# Nanobody mutations at an interface with ribonuclease HI

The target, ribonuclease HI from Brochothrix: MISLYVDGASAGNPGNSGIGVVILHNNQQQQLNKTIGRYTNHEAEFLAAIWGLEQCKEIESSVIRLFSDSQAVISAIEKRYAKKEPYAAYLQTILTLLDTYELVFCNWIPRDKNKKADQLARAAIVKSID

The starting nanobody, numbered sequentially along the chain: QVQLVESGGGMVQPGGSLRLSCAASGFTVKDRWLSWVRRAPGKGPEWVSDINTMLGLTWYADSVKGRFTISRDNAKNTLYLQMNSLKPEDTALYYCARGLLGGSLDYKHWGQGTQVTVSS

A model of the two together, with the target as the first chain:
């Protein structure tokens, strides 16, 4: 079973953005982040889920638990629907990645229970020099 | 079995161009988030560029923006890095990589790398 925690952070809406993920599997933890450039806060949250799920492809498991502090991300997954682009395309990518698992659990969590992913995302935000 | 094989490196004068290739086997590039990483002499790994092939999104390190272009050919199952306006500081061993495991650019899958040398 994989437990995947994701968070996106932006210095503006849109602004310089970072994404962070924590992956738990077999009592091992991976802590990853990435600078992604200029995105809205909601876009960064969706890209964090996509990037986190991409890294989880390297781990063999039939079961995944996805945790996000974004209601937008979790609600879109639960409904399997997002109205507007780019969120419809981001959601379709998330669903394609999730559909490879036998069992999927997606849960909203409060930010204070997502601290490491939040710290990783914020640390990946690069200040603009222009 | 996952394999990544880089090619297209060589010696070039400053201002020159090279196109690197990364032939993938054991997986399809159209479904993956893939990276180019380089190692300059005596230095640790430096991230260069990423592509998410499902979304068609690309990302670049500030040091290469406007000079390098990441792309792919799904039919050939190959990732590319077009490098223009090359500088001596671009001299490095270039790798394509998949599956980031840690914060020090530790990937699960690497190629052998292809050497790029930029000197007058």

All structures and binding effects described here were predicted by computation, and none was measured experimentally.

## CDR1 and CDR2 beside the target's helices

Step 1 was R32->S in CDR1. The arginine formed salt bridges with target E54 and E58 while lying against the like-charged target K57. The mutation was predicted to be severely damaging, and no reliable binding arrangement emerged. A short, neutral serine probably could not replace a long cation reaching across this acidic patch.

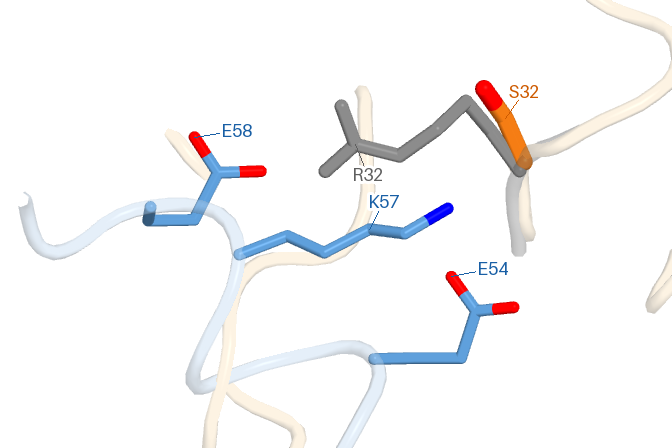
R32->S overlaid on the parent's pose near target E54, K57 and E58, with the old side chain gray, the new one orange and target residues blue. In every panel, a dashed line is a polar contact in that particular model; the discussion ignores those that don't recur across predictions.

Step 2, N52->L, changed a CDR2 asparagine that only grazed target I50 and E54. Predicted binding was greatly improved, and the variant became the parent sequence. Leucine settled against target I50, and binder D31 gained a salt bridge with target K57. A nonpolar side chain likely suited the isoleucine's surface better than an amide did.

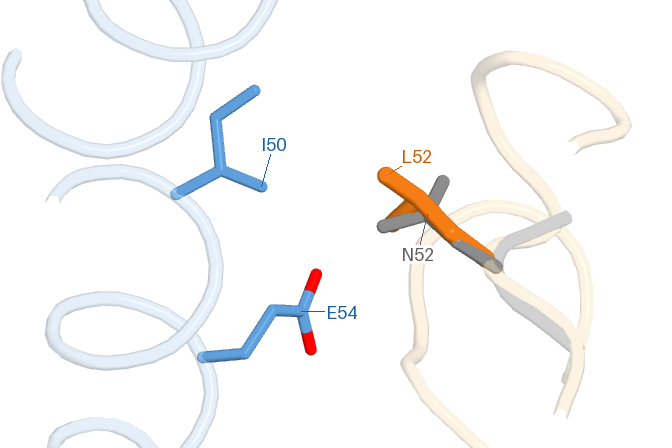
N52->L beside target I50 and E54.

Step 3 combined L55->Q + W59->I. The leucine rested on target A89 and Y90, while the tryptophan covered target I36 and hydrogen-bonded to its backbone and to target Y39. The pair ranked far below the parent sequence. In a shifted pose, binder Q55 hydrogen-bonded to target T96, and binder I59 touched target I36, Y39 and L47. Losing the tryptophan's hydrogen bonds or the leucine's nonpolar contacts may have outweighed these gains.

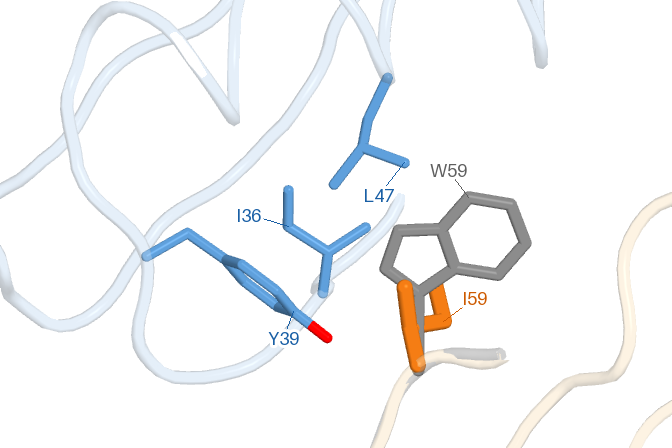
W59->I near target I36, Y39 and L47, with the old binder overlaid on the new pose.

In step 4, D31->W + R32->N replaced the aspartate paired with target K57 and the arginine paired with target E54 and E58. Predicted binding was sharply reduced. The tryptophan kept a backbone hydrogen bond to target K57 and reached target T96, but the asparagine made almost no contact. The added bulk apparently did not compensate for the lost charge pairing.

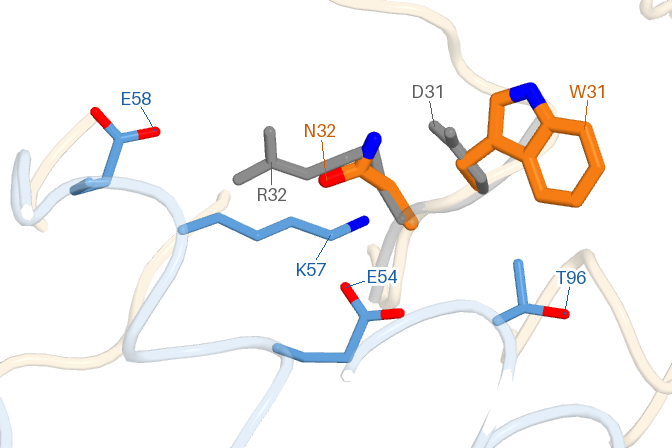
D31->W + R32->N with target E54, K57, E58 and T96.

## The CDR3 loop

Step 5, G99->K, put a lysine where glycine had lightly brushed target Q55 and E58. The variant ranked much lower and could not be placed on the target with confidence. Although a nearby glutamate might seem to invite a positive charge, there may have been no room for the side chain, or the loop may have needed glycine's flexibility.

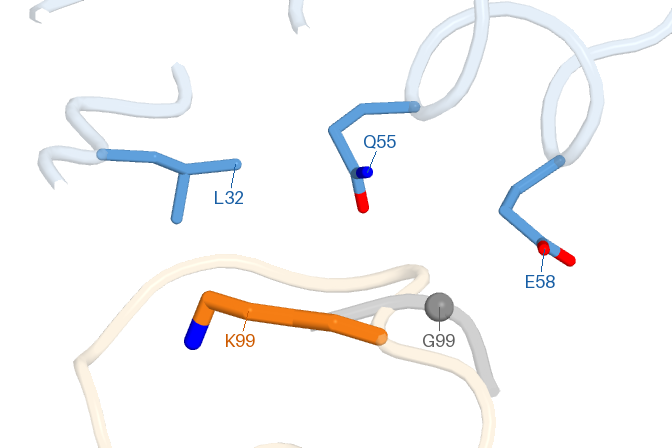
G99->K overlaid on the parent's pose near target L32, Q55 and E58.

Step 6 introduced G103->T + S104->D at positions with no consistent target contact. This was predicted to be advantageous, and both mutations joined the parent sequence. Binder T103 lay against target N33 and made a backbone hydrogen bond to target K127, while binder D104 still had no stable partner. The threonine's contacts offered a plausible explanation, but neither mutation was tested alone.

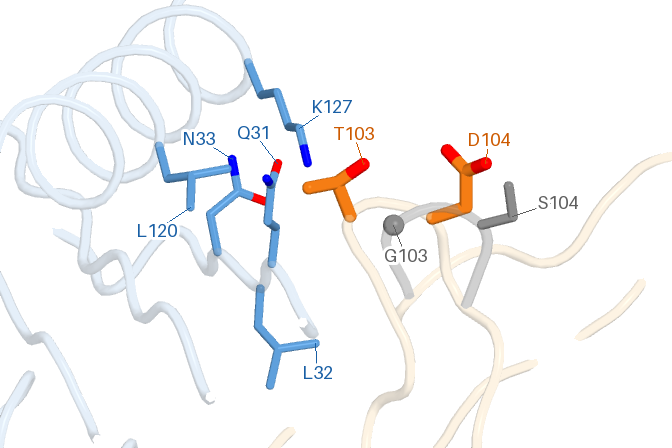
G103->T + S104->D with target Q31, L32, N33, L120 and K127.

## Around the target helix carrying W51 and E54

Step 7 was W33->L. This CDR1 tryptophan nestled among target K34, I50, W51 and E54, with a backbone hydrogen bond to the glutamate. Predicted binding was reduced. Leucine retained contact only with target W51, and the neighboring salt bridges to target K57 and E54 disappeared. The broad indole ring probably spanned a surface that leucine could not cover.

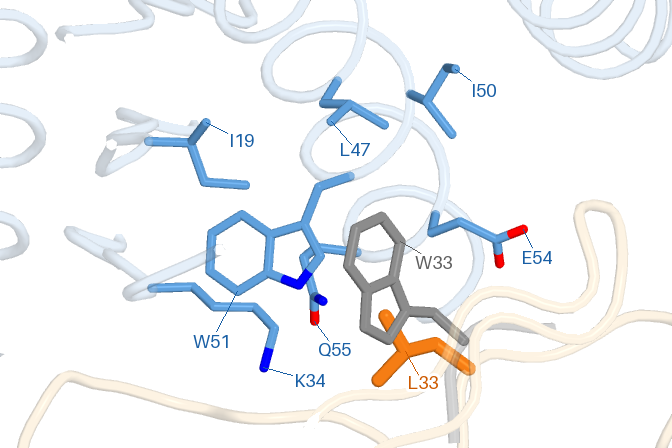
W33->L among target residues including K34, I50, W51 and E54.

Step 8 paired D31->G + G99->E. The aspartate held target K57 through a salt bridge and a backbone hydrogen bond, and the glycine sat just within reach of target Q55 and E58. The combination was predicted to be highly damaging. Binder G31 scarcely met the target, and binder E99 pressed against target E58, whose backbone lost its hydrogen bond with binder K108. Both lost attraction and new repulsion could have contributed.

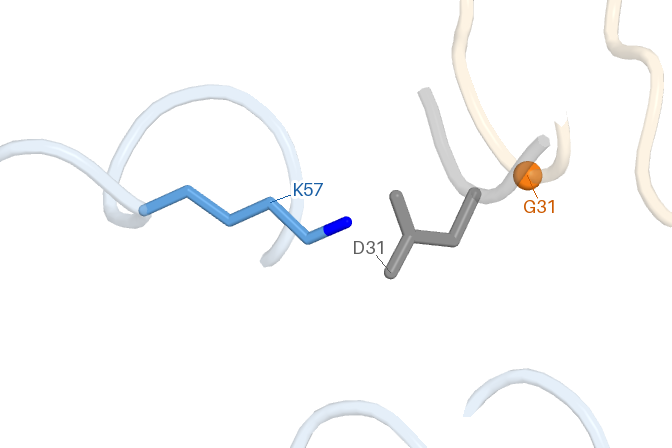
D31->G beside target K57.

For step 9, M54->Y + L101->F altered a methionine lying on target T93 and T96 and a leucine skimming target Q30 and L32. The result ranked far lower. Tyrosine kept the methionine's partners, added target L97 and hydrogen-bonded to target K57, while phenylalanine met target Q30. However, binder T103 lost its contacts and binder K108 its hydrogen bond, suggesting that the larger rings were accommodated at the expense of other CDR3 interactions.

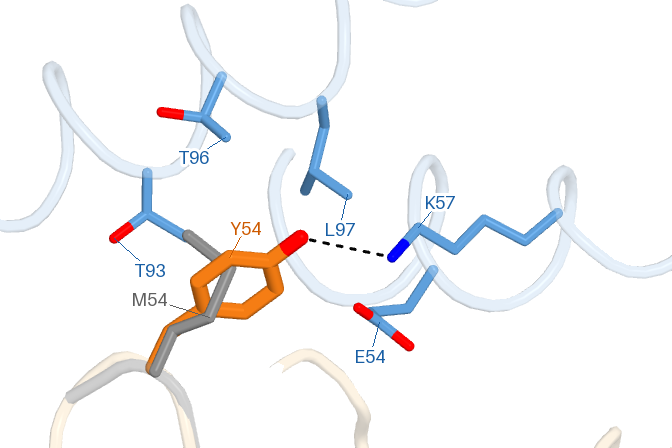
M54->Y with target E54, K57, T93, T96 and L97.

Step 10, W33->K + L55->F, exchanged the tryptophan spanning target K34, I50, W51 and E54 and the leucine on target A89 and Y90. It ranked below the parent sequence. Lysine lay along target W51 and Q55, hydrogen-bonding to the latter, and phenylalanine contacted target T93 instead of the leucine's partners. As in step 7, the salt bridges to target K57 and E54 were lost, consistent with the tryptophan helping to position CDR1.

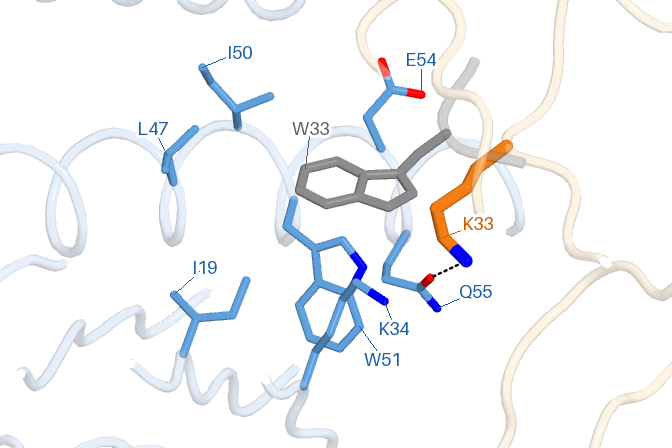
W33->K among target residues including K34, W51, E54 and Q55.

## CDR2 and the target strand from K34 to Y39

Step 11 made D50->G + L57->I. The aspartate formed a salt bridge with target K34, whereas the leucine had only marginal contact with target L47 and Y90. Predicted binding was strongly reduced, with no dependable model of the complex. Removal of the salt bridge seemed the likelier cause, although an effect of the β-branched isoleucine could not be excluded.

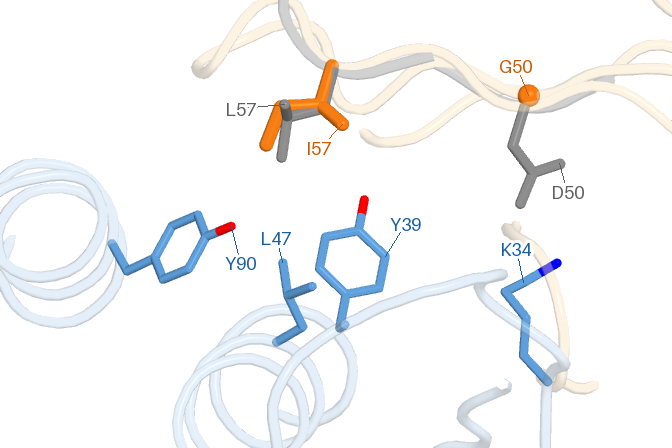
D50->G + L57->I overlaid on the parent's pose near target K34, Y39, L47 and Y90.

In step 12, L52->Q + W59->M replaced the leucine on target I50 and the tryptophan hydrogen-bonded to target I36 and Y39. The pair was predicted to be damaging. Glutamine still touched target I50 and hydrogen-bonded to target E54, which lost its salt bridge with binder R32. Methionine stayed on target I36 without the hydrogen bonds. Their loss, or the return of an amide to binder position 52, could have explained the decline.

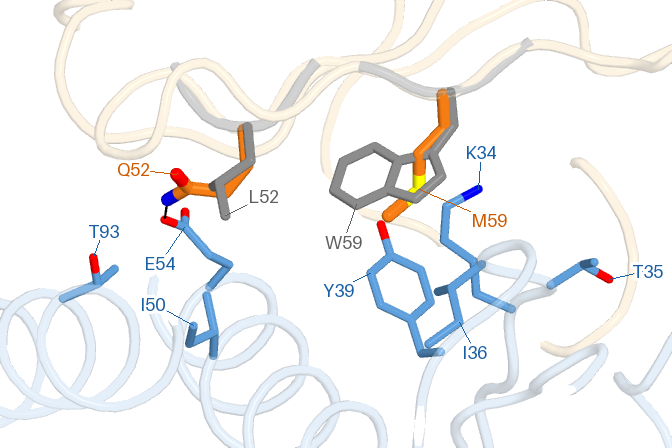
L52->Q + W59->M with target residues including I36, Y39, I50 and E54.

## CDR3 and CDR1, from target N33 to E58

Step 13 was R98->K, at a CDR3 arginine paired with target E58. The mutation was predicted to be tolerated, ranking about level with the parent sequence, and was not carried forward. Lysine preserved the salt bridge, suggesting that either cation could serve. Binder R32 nevertheless lost its salt bridges in this model, so the contacts did not fully explain the unchanged ranking.

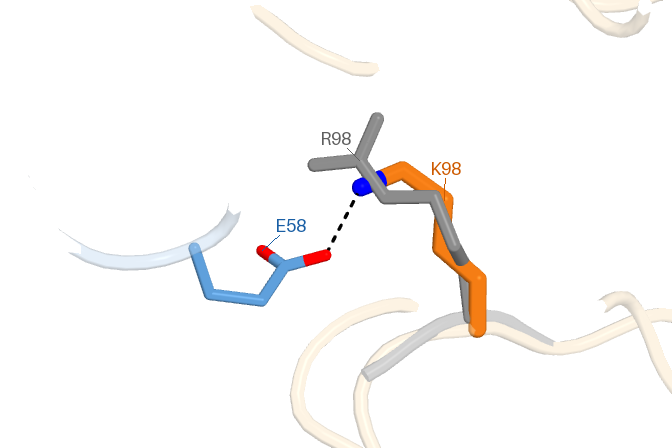
R98->K beside target E58.

Step 14 combined G99->H + T103->M. The glycine hardly reached target Q55 and E58, while the threonine engaged target N33 and K127. Predicted binding was greatly reduced. Histidine contacted target Q55 and hydrogen-bonded to target E58, but binder L100 left target W51 and binder K108 lost its hydrogen bond. Methionine merely grazed target Q31. Crowding within CDR3 and loss of the threonine's contacts were both plausible causes.

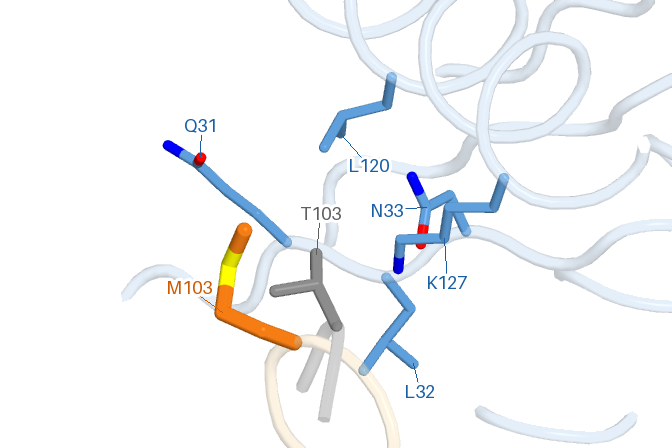
T103->M with target Q31, L32, N33, L120 and K127.

Step 15 introduced V29->I + L100->Q. The valine had no lasting target contact, and the leucine leaned on target W51 and made a backbone hydrogen bond to target Q55. The variant ranked higher and became the parent sequence. Glutamine kept those interactions and added a hydrogen bond to the backbone of target N33. Binder T103 also reached target L32, though binder D31 lost its backbone hydrogen bond. The amide may have helped by reaching a polar strand edge, but an indirect effect of binder I29, which made no consistent contact, remained possible.

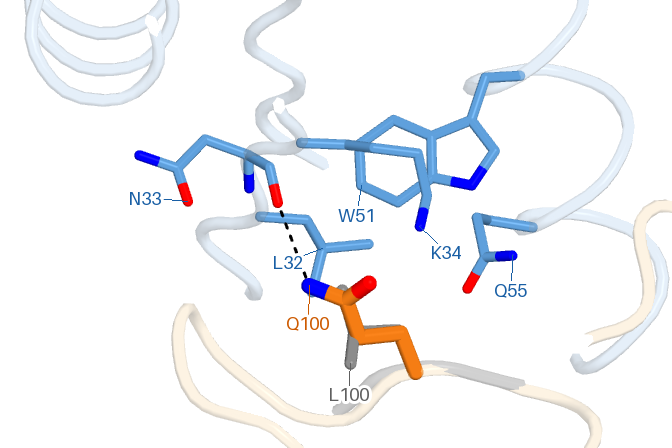
L100->Q with target L32, N33, K34, W51 and Q55.

Step 16, W33->E + R98->N, changed the tryptophan set among target K34, I50, W51 and E54 and the arginine bridging to target E58. It was predicted to be severely damaging, and no trustworthy pose was obtained. Removing a large ring and a cation while adding negative charge probably made a poor match for this acidic helix.

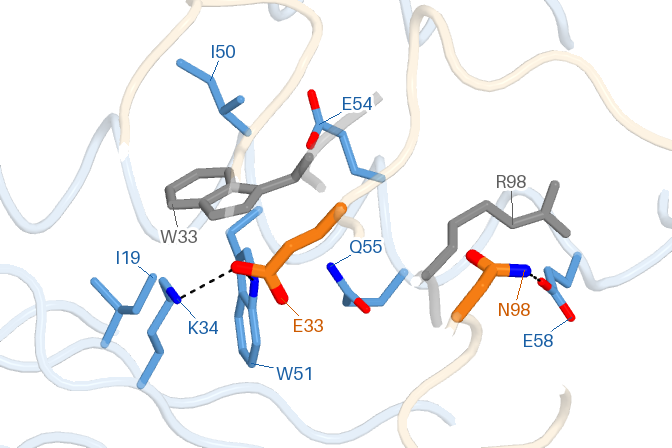
W33->E + R98->N with target residues including K34, W51, E54 and E58.

In step 17, R32->K + R98->A replaced the CDR1 arginine contacting target E54, K57 and E58 and the CDR3 arginine paired with target E58. The variant ranked far lower. Lysine kept the salt bridges to target E54 and E58, but alanine had no stable contact. Binder H109 engaged target E58 as binder K108 lost its hydrogen bond there. The missing charge at position 98 was a likely cause, though lysine may also have been an imperfect substitute at position 32.

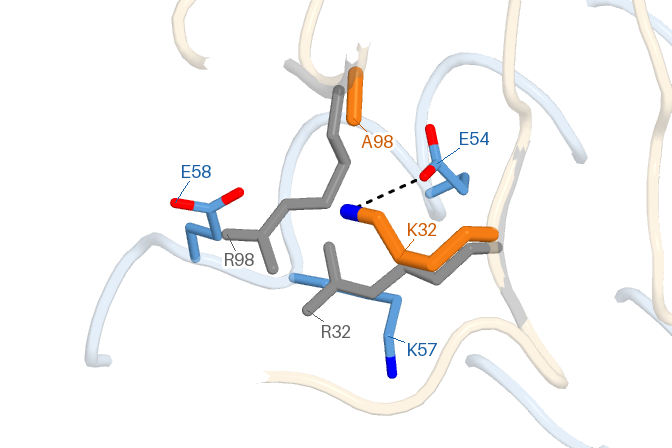
R32->K + R98->A with target E54, K57 and E58.

## The interface as a whole

The best design came from step 15 and carried V29->I + N52->L + L100->Q + G103->T + S104->D. It ranked far above the starting nanobody, and its interface was predicted with confidence.

Its sequence: QVQLVESGGGMVQPGGSLRLSCAASGFTIKDRWLSWVRRAPGKGPEWVSDILTMLGLTWYADSVKGRFTISRDNAKNTLYLQMNSLKPEDTALYYCARGQLGTDLDYKHWGQGTQVTVSS

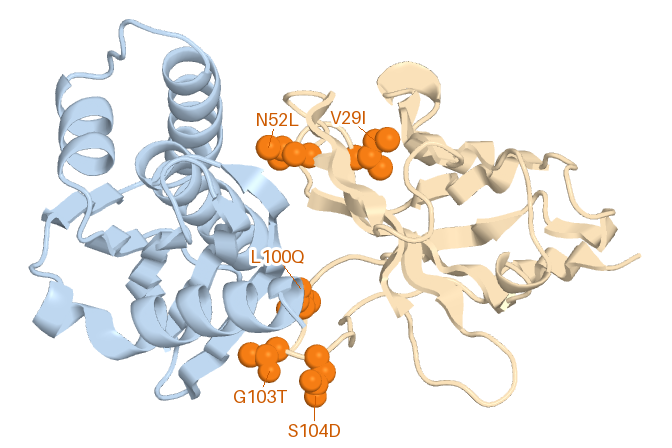
The final complex, with the target pale blue, the binder pale orange and side chains differing from the start as orange spheres.

The predictions favored a binder with a nonpolar center flanked by complementary charges. Binder W33 supplied a broad ring over target I50 and W51, and leucine at binder position 52, the only improvement isolated as a single mutation, added to the cover of target I50. Binder M54 and L55 lay along the target helix from A89 to T96, while binder W59 combined bulk with hydrogen bonding at target I36 and Y39.

Around that center, the favored designs offered cations to target E54 and E58, with arginine at binder position 32 and arginine or lysine at 98. Binder D31 and D50 answered target K57 and K34. In CDR3, polar Q100 and T103 reached the target strand around N33, although each arrived with a second mutation, and binder K108 hydrogen-bonded to the backbone of target E58.

The predictions disfavored variants that neutralized those salt-bridging residues, replaced binder W33 or W59, or put lysine, glutamate or histidine in place of binder G99. Aromatic replacements at binder positions 31, 54, 55 and 101 also ranked lower, though only paired mutations tested them. New contacts tended to be favored when they extended the interface and left its existing packing and charge pairs largely intact.